# Shaping a minibinder against profilin

The target is profilin from *Schizosaccharomyces pombe*.

Target sequence: MSWQAYVDTSLLGTGKIDRAAIVSRAGDSVWAASAGFNLSPQEIQGLAAGFQDPPSMFGTGIILAGQKYITIRAEGRSIYGKLQKEGIICVATKLCILVSHYPETTLPGEAAKITEALADYLVGVGY

Starting binder: SQEAEFIAEVMRLLRKAVNAKTKKEKKAVEKDIEKLIRKMMKAYKGNPEAQKKLKEALKKVKEGKESSLKILFALFHTIITVAAQ

Backbone model:
Amino acid sequence: MSWQAYVDTSLLGTGKIDRAAIVSRAGDSVWAASAGFNLSPQEIQGLAAGFQDPPSMFGTGIILAGQKYITIRAEGRSIYGKLQKEGIICVATKLCILVSHYPETTLPGEAAKITEALADYLVGVGY
Amino acid sequence: SQEAEFIAEVMRLLRKAVNAKTKKEKKAVEKDIEKLIRKMMKAYKGNPEAQKKLKEALKKVKEGKESSLKILFALFHTIITVAAQ
Repeated sequence: MSWQAYVDTSLLGTGKIDRAAIVSRAGDSVWAASAGFNLSPQEIQGLAAGFQDPPSMFGTGIILAGQKYITIRAEGRSIYGKLQKEGIICVATKLCILVSHYPETTLPGEAAKITEALADYLVGVGY
Repeated sequence: SQEAEFIAEVMRLLRKAVNAKTKKEKKAVEKDIEKLIRKMMKAYKGNPEAQKKLKEALKKVKEGKESSLKILFALFHTIITVAAQ
């Protein structure tokens, strides 16, 4: 499985998501990331922990690629954040976490729809 | 290459699907996806596993019950799987 191909085509290729990554559900490795979207070990560990206790993300925020996003949703498999007019969409599957950053020109709902649809696809094929 | 052409078409259709707001626009996307599937079926005649996946995708786009994004993700997976053989 080429995880980089999913980042480049399925997420970035939509034109609505400008940075993206796929990380292990355990938060211990980055399977793929767009150029310059550097997620630290501490950041992906914190994100994975957030999926174990979603309400806690409202207090801590979402810290990814050196930026802190205000949590606007944290429940179930979905954790969304905003920083000014940009935002972050994080969706967990069984084995991984999808991370999508969207710019000011993208509606939050557009980024969420794309990222949630890819998560649905991956779940359906066993990830 | 043929693989590059199919990937470019998947990317074009992903963008068209995310921008489709009306029923007419969504239907146009479905028609375009069907055309891509049929092109891929011709190109991948010698690949039984690809044919199976493409027939499933064709059924789903004709039924209109599954998200066009999910169908396109499945087509993308088929392209990269064939290219790796």

All structures and binding effects described here are predicted by computation, and none has been measured.

## Helix 4 and the target's terminal helices

Would a mutant with H to P at binder position 77 outcompete the starting design, our reference? No, it is predicted to lose. Both residues lie against target M1, but the binder's neighboring F76 loses target A5 and Y6, perhaps because proline reshapes helix 4.

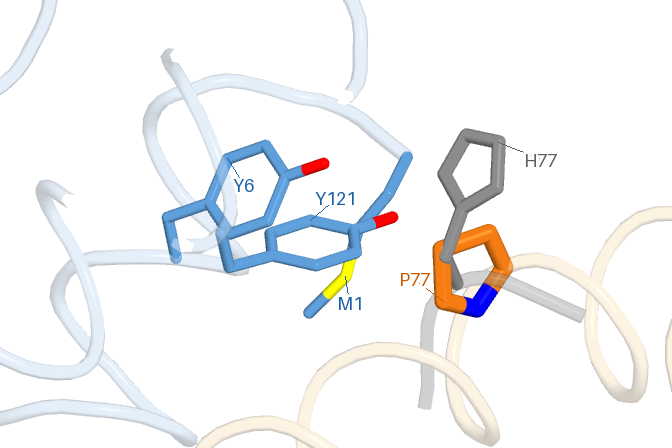
H to P at position 77, with the old side chain gray, the new one orange, and target M1, Y6 and Y121 blue. Dashes in these pictures mark polar contacts in a single prediction; only those that persist from model to model count as bonds in the text.

What word describes the predicted effect of P replacing F at position 73? Decline, and a steep one. The ring rests against target S10, A117, L118 and Y121, and with proline the binder finds no reliable placement. Lost packing and a strained helix may both contribute.

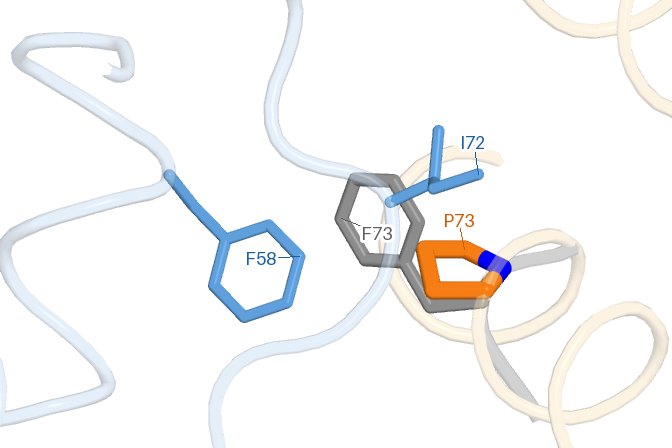
F to P at position 73, with the reference laid onto the mutant's pose, beside target F58 and I72.

What happens to affinity with M to I at position 11, K to R at 39, H to P at 77 and I to Q at 80? It is predicted to fall. Binder I11 and Q80 only graze the target, and R39 makes no lasting contact. As with P77 alone, binder F76 loses target A5 and Y6.

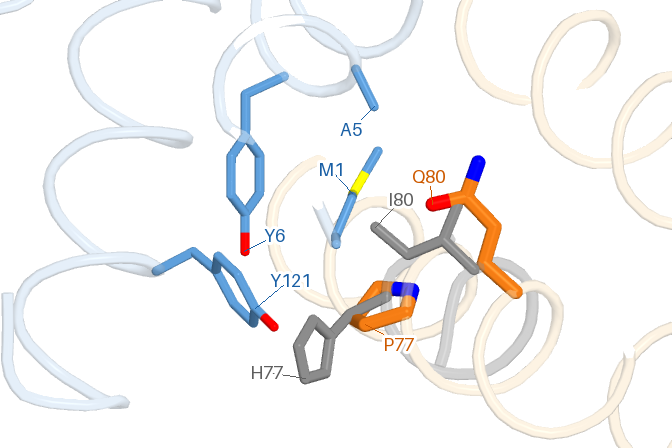
H to P at position 77 and I to Q at 80, with target M1, A5, Y6 and Y121.

Suppose I to T at position 7 accompanies H to P at 77: what happens? Binding is expected to weaken sharply. Binder I7 only brushes target T9, and H77 meets target M1, but the mutant has no dependable pose whose contacts could explain the drop.

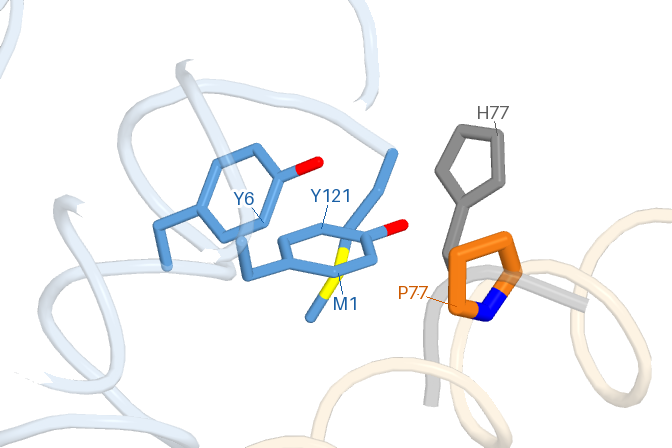
H to P at position 77, with target M1, Y6 and Y121.

Would we anticipate weaker binding from M to I at position 11, F to L at 76, H to P at 77 and I to Q at 80? No, better binding is predicted, and this mutant becomes the reference. Where F76 lay against target A5, Y6 and T9, L76 meets target M1 and T9. Binder I11 now also rests on T9, and binder P77 and Q80 on M1.

The earlier four-change mutant differs only in having F76 and, away from the interface, R39. This suggests that the smaller leucine fits better alongside the other changes.

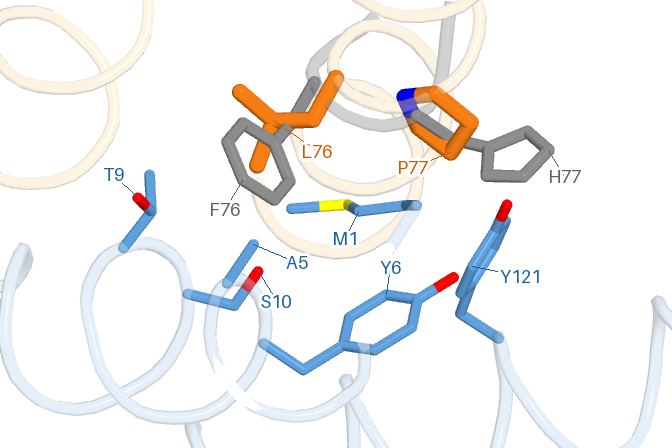
F to L at position 76 and H to P at 77, with target M1, A5, Y6 and T9.

## Around target S10 and A117

Does F to N at position 73 give better affinity than the reference has? Yes, slightly better in the prediction, and the change is carried forward. Asparagine gives up target A117 but keeps L118 and Y121, and its amide hydrogen-bonds to target S10, which may offset the lost packing.

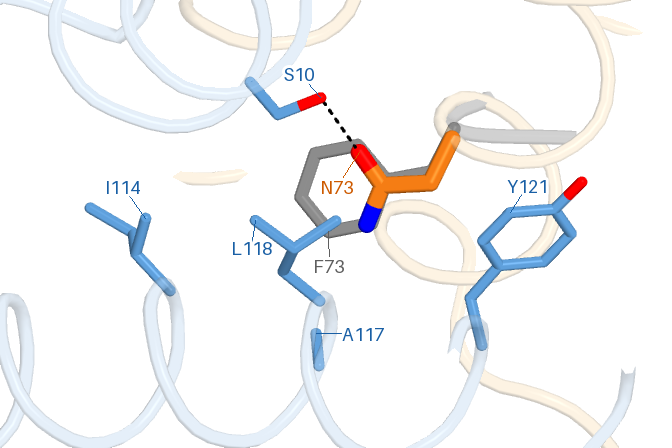
F to N at position 73, with target S10, A117, L118 and Y121.

Would S to W at position 67 let the binder outcompete the reference? Plausibly not: they are modelled as evenly matched, so serine stays. This loop residue goes from grazing target A117 to lying against target E116 and A117. Extra contact need not bring extra affinity.

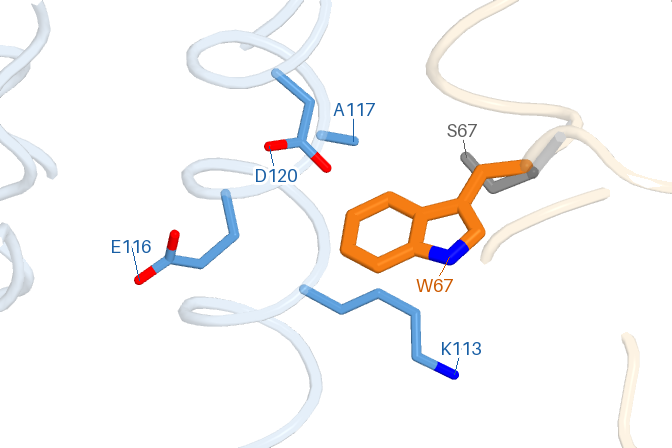
S to W at position 67, with target K113, E116, A117 and D120.

What is predicted for I to T at position 7 together with N to F at 73? Improvement, making this the reference. The ring regains target A117 in place of the hydrogen bond to S10, while binder N19 recovers a hydrogen bond to target K16.

Only T7 separates this mutant from the reference that preceded N73, so the gain seems to come from threonine. The contacts don't show why, since it merely brushes target T9, as isoleucine did. Its earlier poor showing with P77 suggests that context matters.

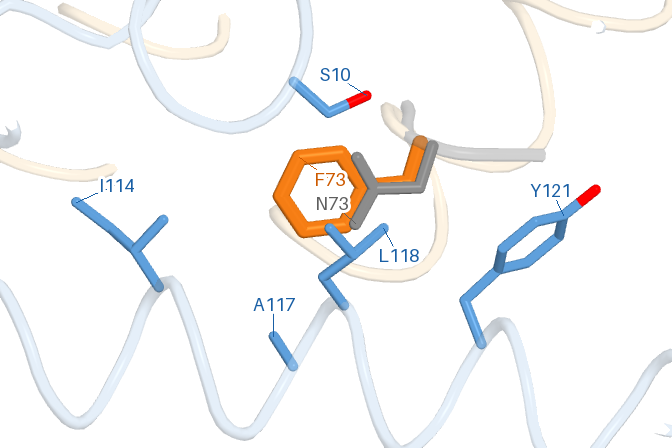
N to F at position 73, with target S10, A117, L118 and Y121.

What do K to T at position 21, F to N at 73, A to P at 74 and Q to M at 80 do to affinity? They lower it greatly, by prediction. The binder's loop residue 21 loses its salt bridge to target E110, and N73 bonds to target S10 but gives up A117 and L118. Binder P74 keeps target Y121, and M80 settles against target M1, S2 and A5. A second proline may strain helix 4, though no single change can be blamed.

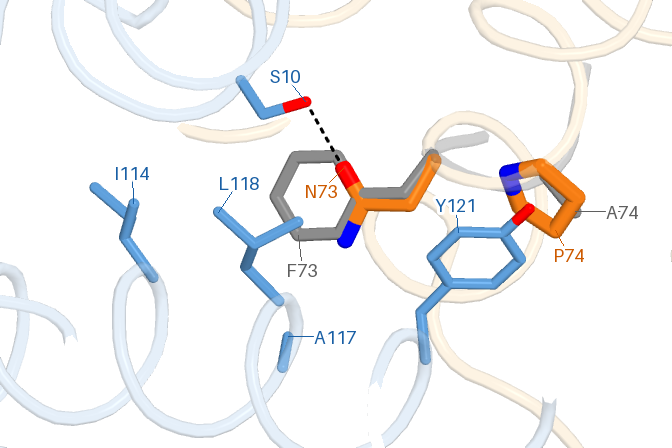
F to N at position 73 and A to P at 74, with target S10, A117, L118 and Y121.

Suppose we introduce V to L at position 10 and L to K at 69: what follows? Predicted binding weakens greatly. Binder L10 gains only a glancing contact with target T9, while K69 loosens leucine's hold on target K113, I114 and A117. A positive charge probably suits this nonpolar patch poorly, especially beside another lysine.

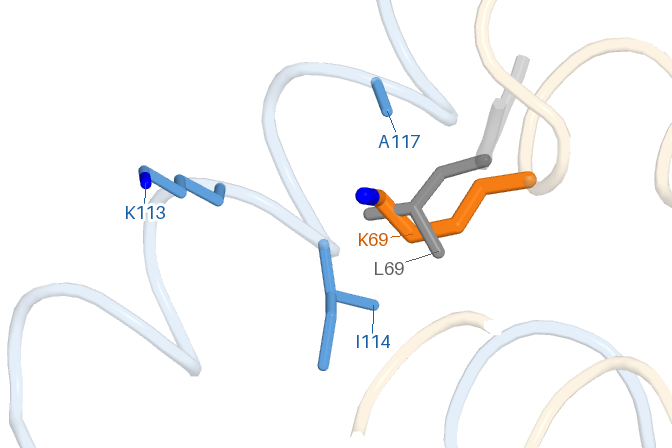
L to K at position 69, with target K113, I114 and A117.

## Helix 1, its loop and position 77

Should we anticipate weaker binding from I to L at position 11, V to W at 18, K to Y at 21 and P to L at 77? Yes, much weaker binding is expected, with no trustworthy pose. In the reference, V18 nestles against target K16, E110 and I114, and K21 pairs with target E110. Crowding by tryptophan and loss of that charge pair are plausible causes, though the changes facing target T9 and M1 may also matter.

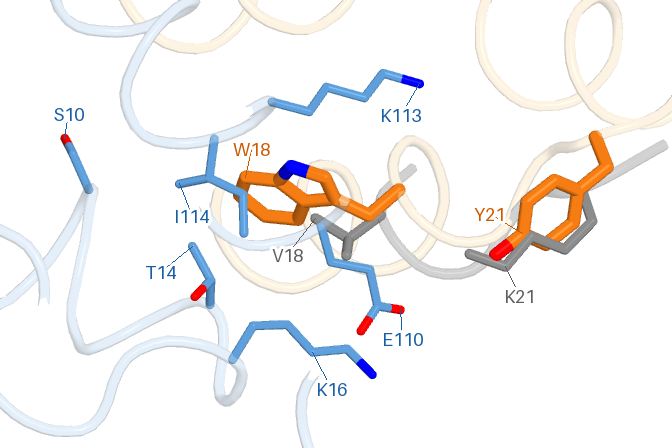
V to W at position 18 and K to Y at 21, with target K16, E110, K113 and I114.

Does P to Q at position 77 improve affinity? No, computed affinity is poorer. Glutamine keeps target M1 and adds a hydrogen bond to target Y121, but binder V18 and K21 lose target E110, and binder L69 loses target K113. Proline, unfavorable in the starting design, may here help set the binder's angle.

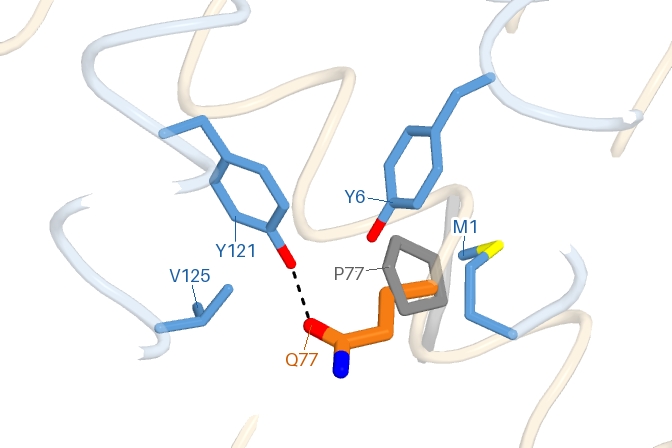
P to Q at position 77, with target M1, Y6, Y121 and V125.

Would a mutant with R to Q at position 15 and V to R at 18 outcompete the reference? No, it is predicted to lose heavily, and it docks differently. Binder R15's hydrogen bond to the backbone of target G13 disappears, and Q15 meets target K113 instead. Binder R18 leaves valine's site to form a salt bridge with target D120, close to the like charge of target R77. The original pair apparently helps position helix 1.

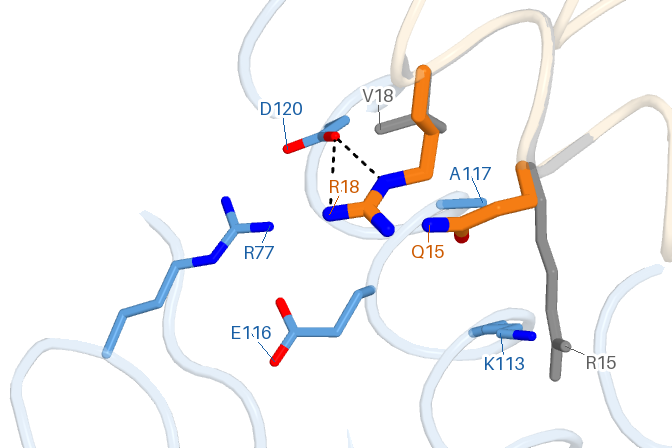
R to Q at position 15 and V to R at 18, with the reference laid onto the mutant's pose, beside target R77, K113 and D120.

## Along helix 4

What word sums up M to L at position 41, K to F at 70, P to H at 77 and Q to M at 80? Decline, says the prediction. Position 41 stays off the interface, and binder M80 meets target M1. Binder H77 hydrogen-bonds to target Y121, as Q77 did, again without a net gain. Binder F70 keeps target D120 and Y121 but offers the aspartate no opposite charge, and binder K26 nears target K113, so charge may contribute.

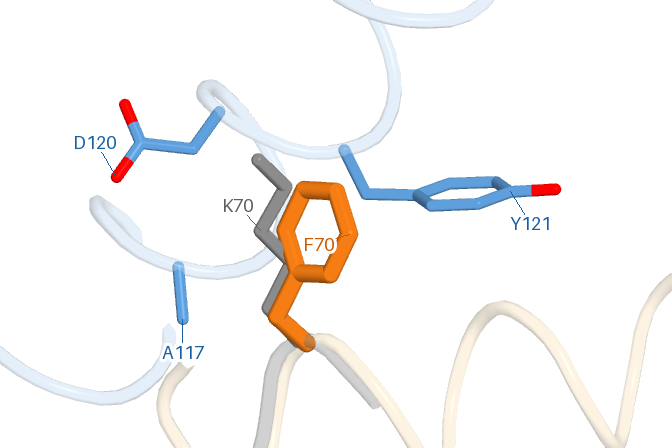
K to F at position 70, with target A117, D120 and Y121.

What do I to L at position 11 and L to V at 69 do to affinity? They sharply lower predicted affinity. Binder L11 keeps target T9 and adds G13, but the shorter V69 retains only target A117, losing K113 and I114. Binder R15 and N19 also lose their hydrogen bonds. Reach may matter at 69, although neither change is tested alone.

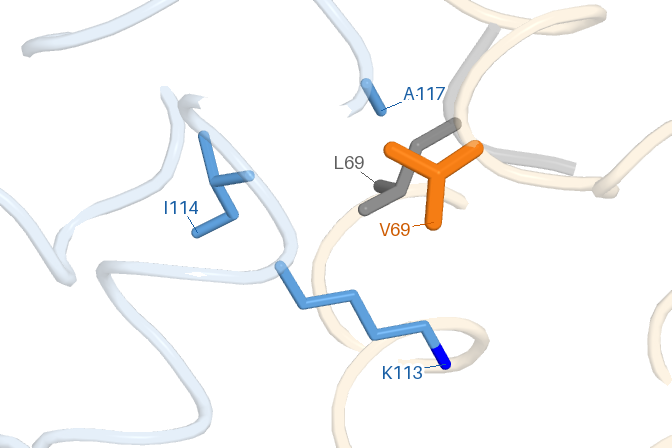
L to V at position 69, with target K113, I114 and A117.

Suppose we make L to F at position 76 and Q to I at 80: how does binding respond? It is expected to weaken greatly. Binder F76 keeps target M1 and T9, and I80 rests on M1, where glutamine skimmed target M1, S2 and A5. Yet binder I11 loses target T9 and binder V18 loses target E110, so the bulkier ring may displace helix 1.

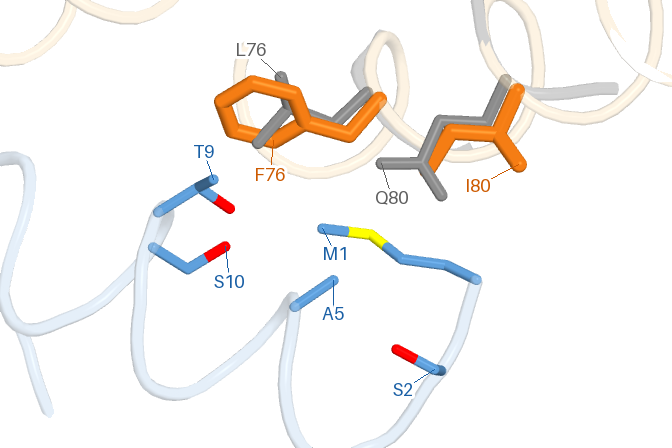
L to F at position 76 and Q to I at 80, with target M1, S2, A5 and T9.

Does K to D at position 70 give better affinity? No, modelled affinity is far poorer, and no convincing pose emerges. Lysine lies along target D120 and Y121. Aspartate is shorter and negative, so it probably forfeits that packing and repels D120.

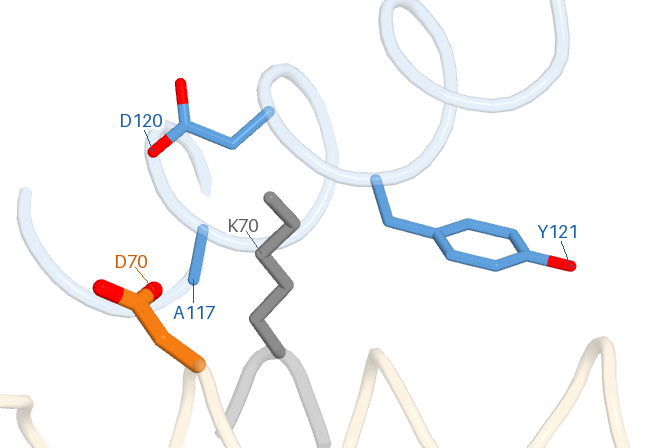
K to D at position 70, with target A117, D120 and Y121.

## The whole interface

The best design is predicted to bind far better than the start. It carries I to T at position 7, M to I at 11, F to L at 76, H to P at 77 and I to Q at 80.

Final binder: SQEAEFTAEVIRLLRKAVNAKTKKEKKAVEKDIEKLIRKMMKAYKGNPEAQKKLKEALKKVKEGKESSLKILFALLPTIQTVAAQ

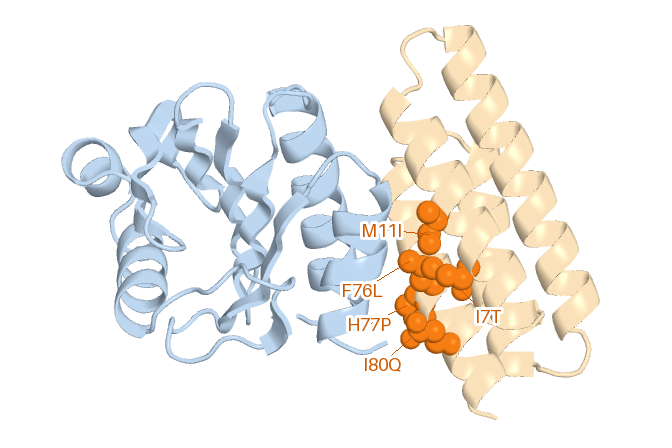
The final complex, with the target pale blue, the binder pale orange and side chains that differ from the start as orange spheres.

So what does profilin want from a binder? On helix 4, the predictions favor leucine at 69 against target I114 and A117, and a long, positive side chain at 70 beside target D120. Position 73 takes a phenylalanine spanning target S10 to Y121, though asparagine can serve in some settings. Near the target's N terminus, binder L76, P77 and Q80 are favored as a group with I11, and T7 helps in their company.

Along helix 1 and its loop, the predictions favor hydrogen-bonding side chains at 15 and 19 for target G13 and K16, a compact nonpolar one at 18, and a positive one at 21 for target E110. They disfavor proline at 73 and a negative charge at 70. Less certainly, because these changes come in combinations, they also disfavor bulk at 18, a short or charged residue at 69, and phenylalanine at 76 beside P77.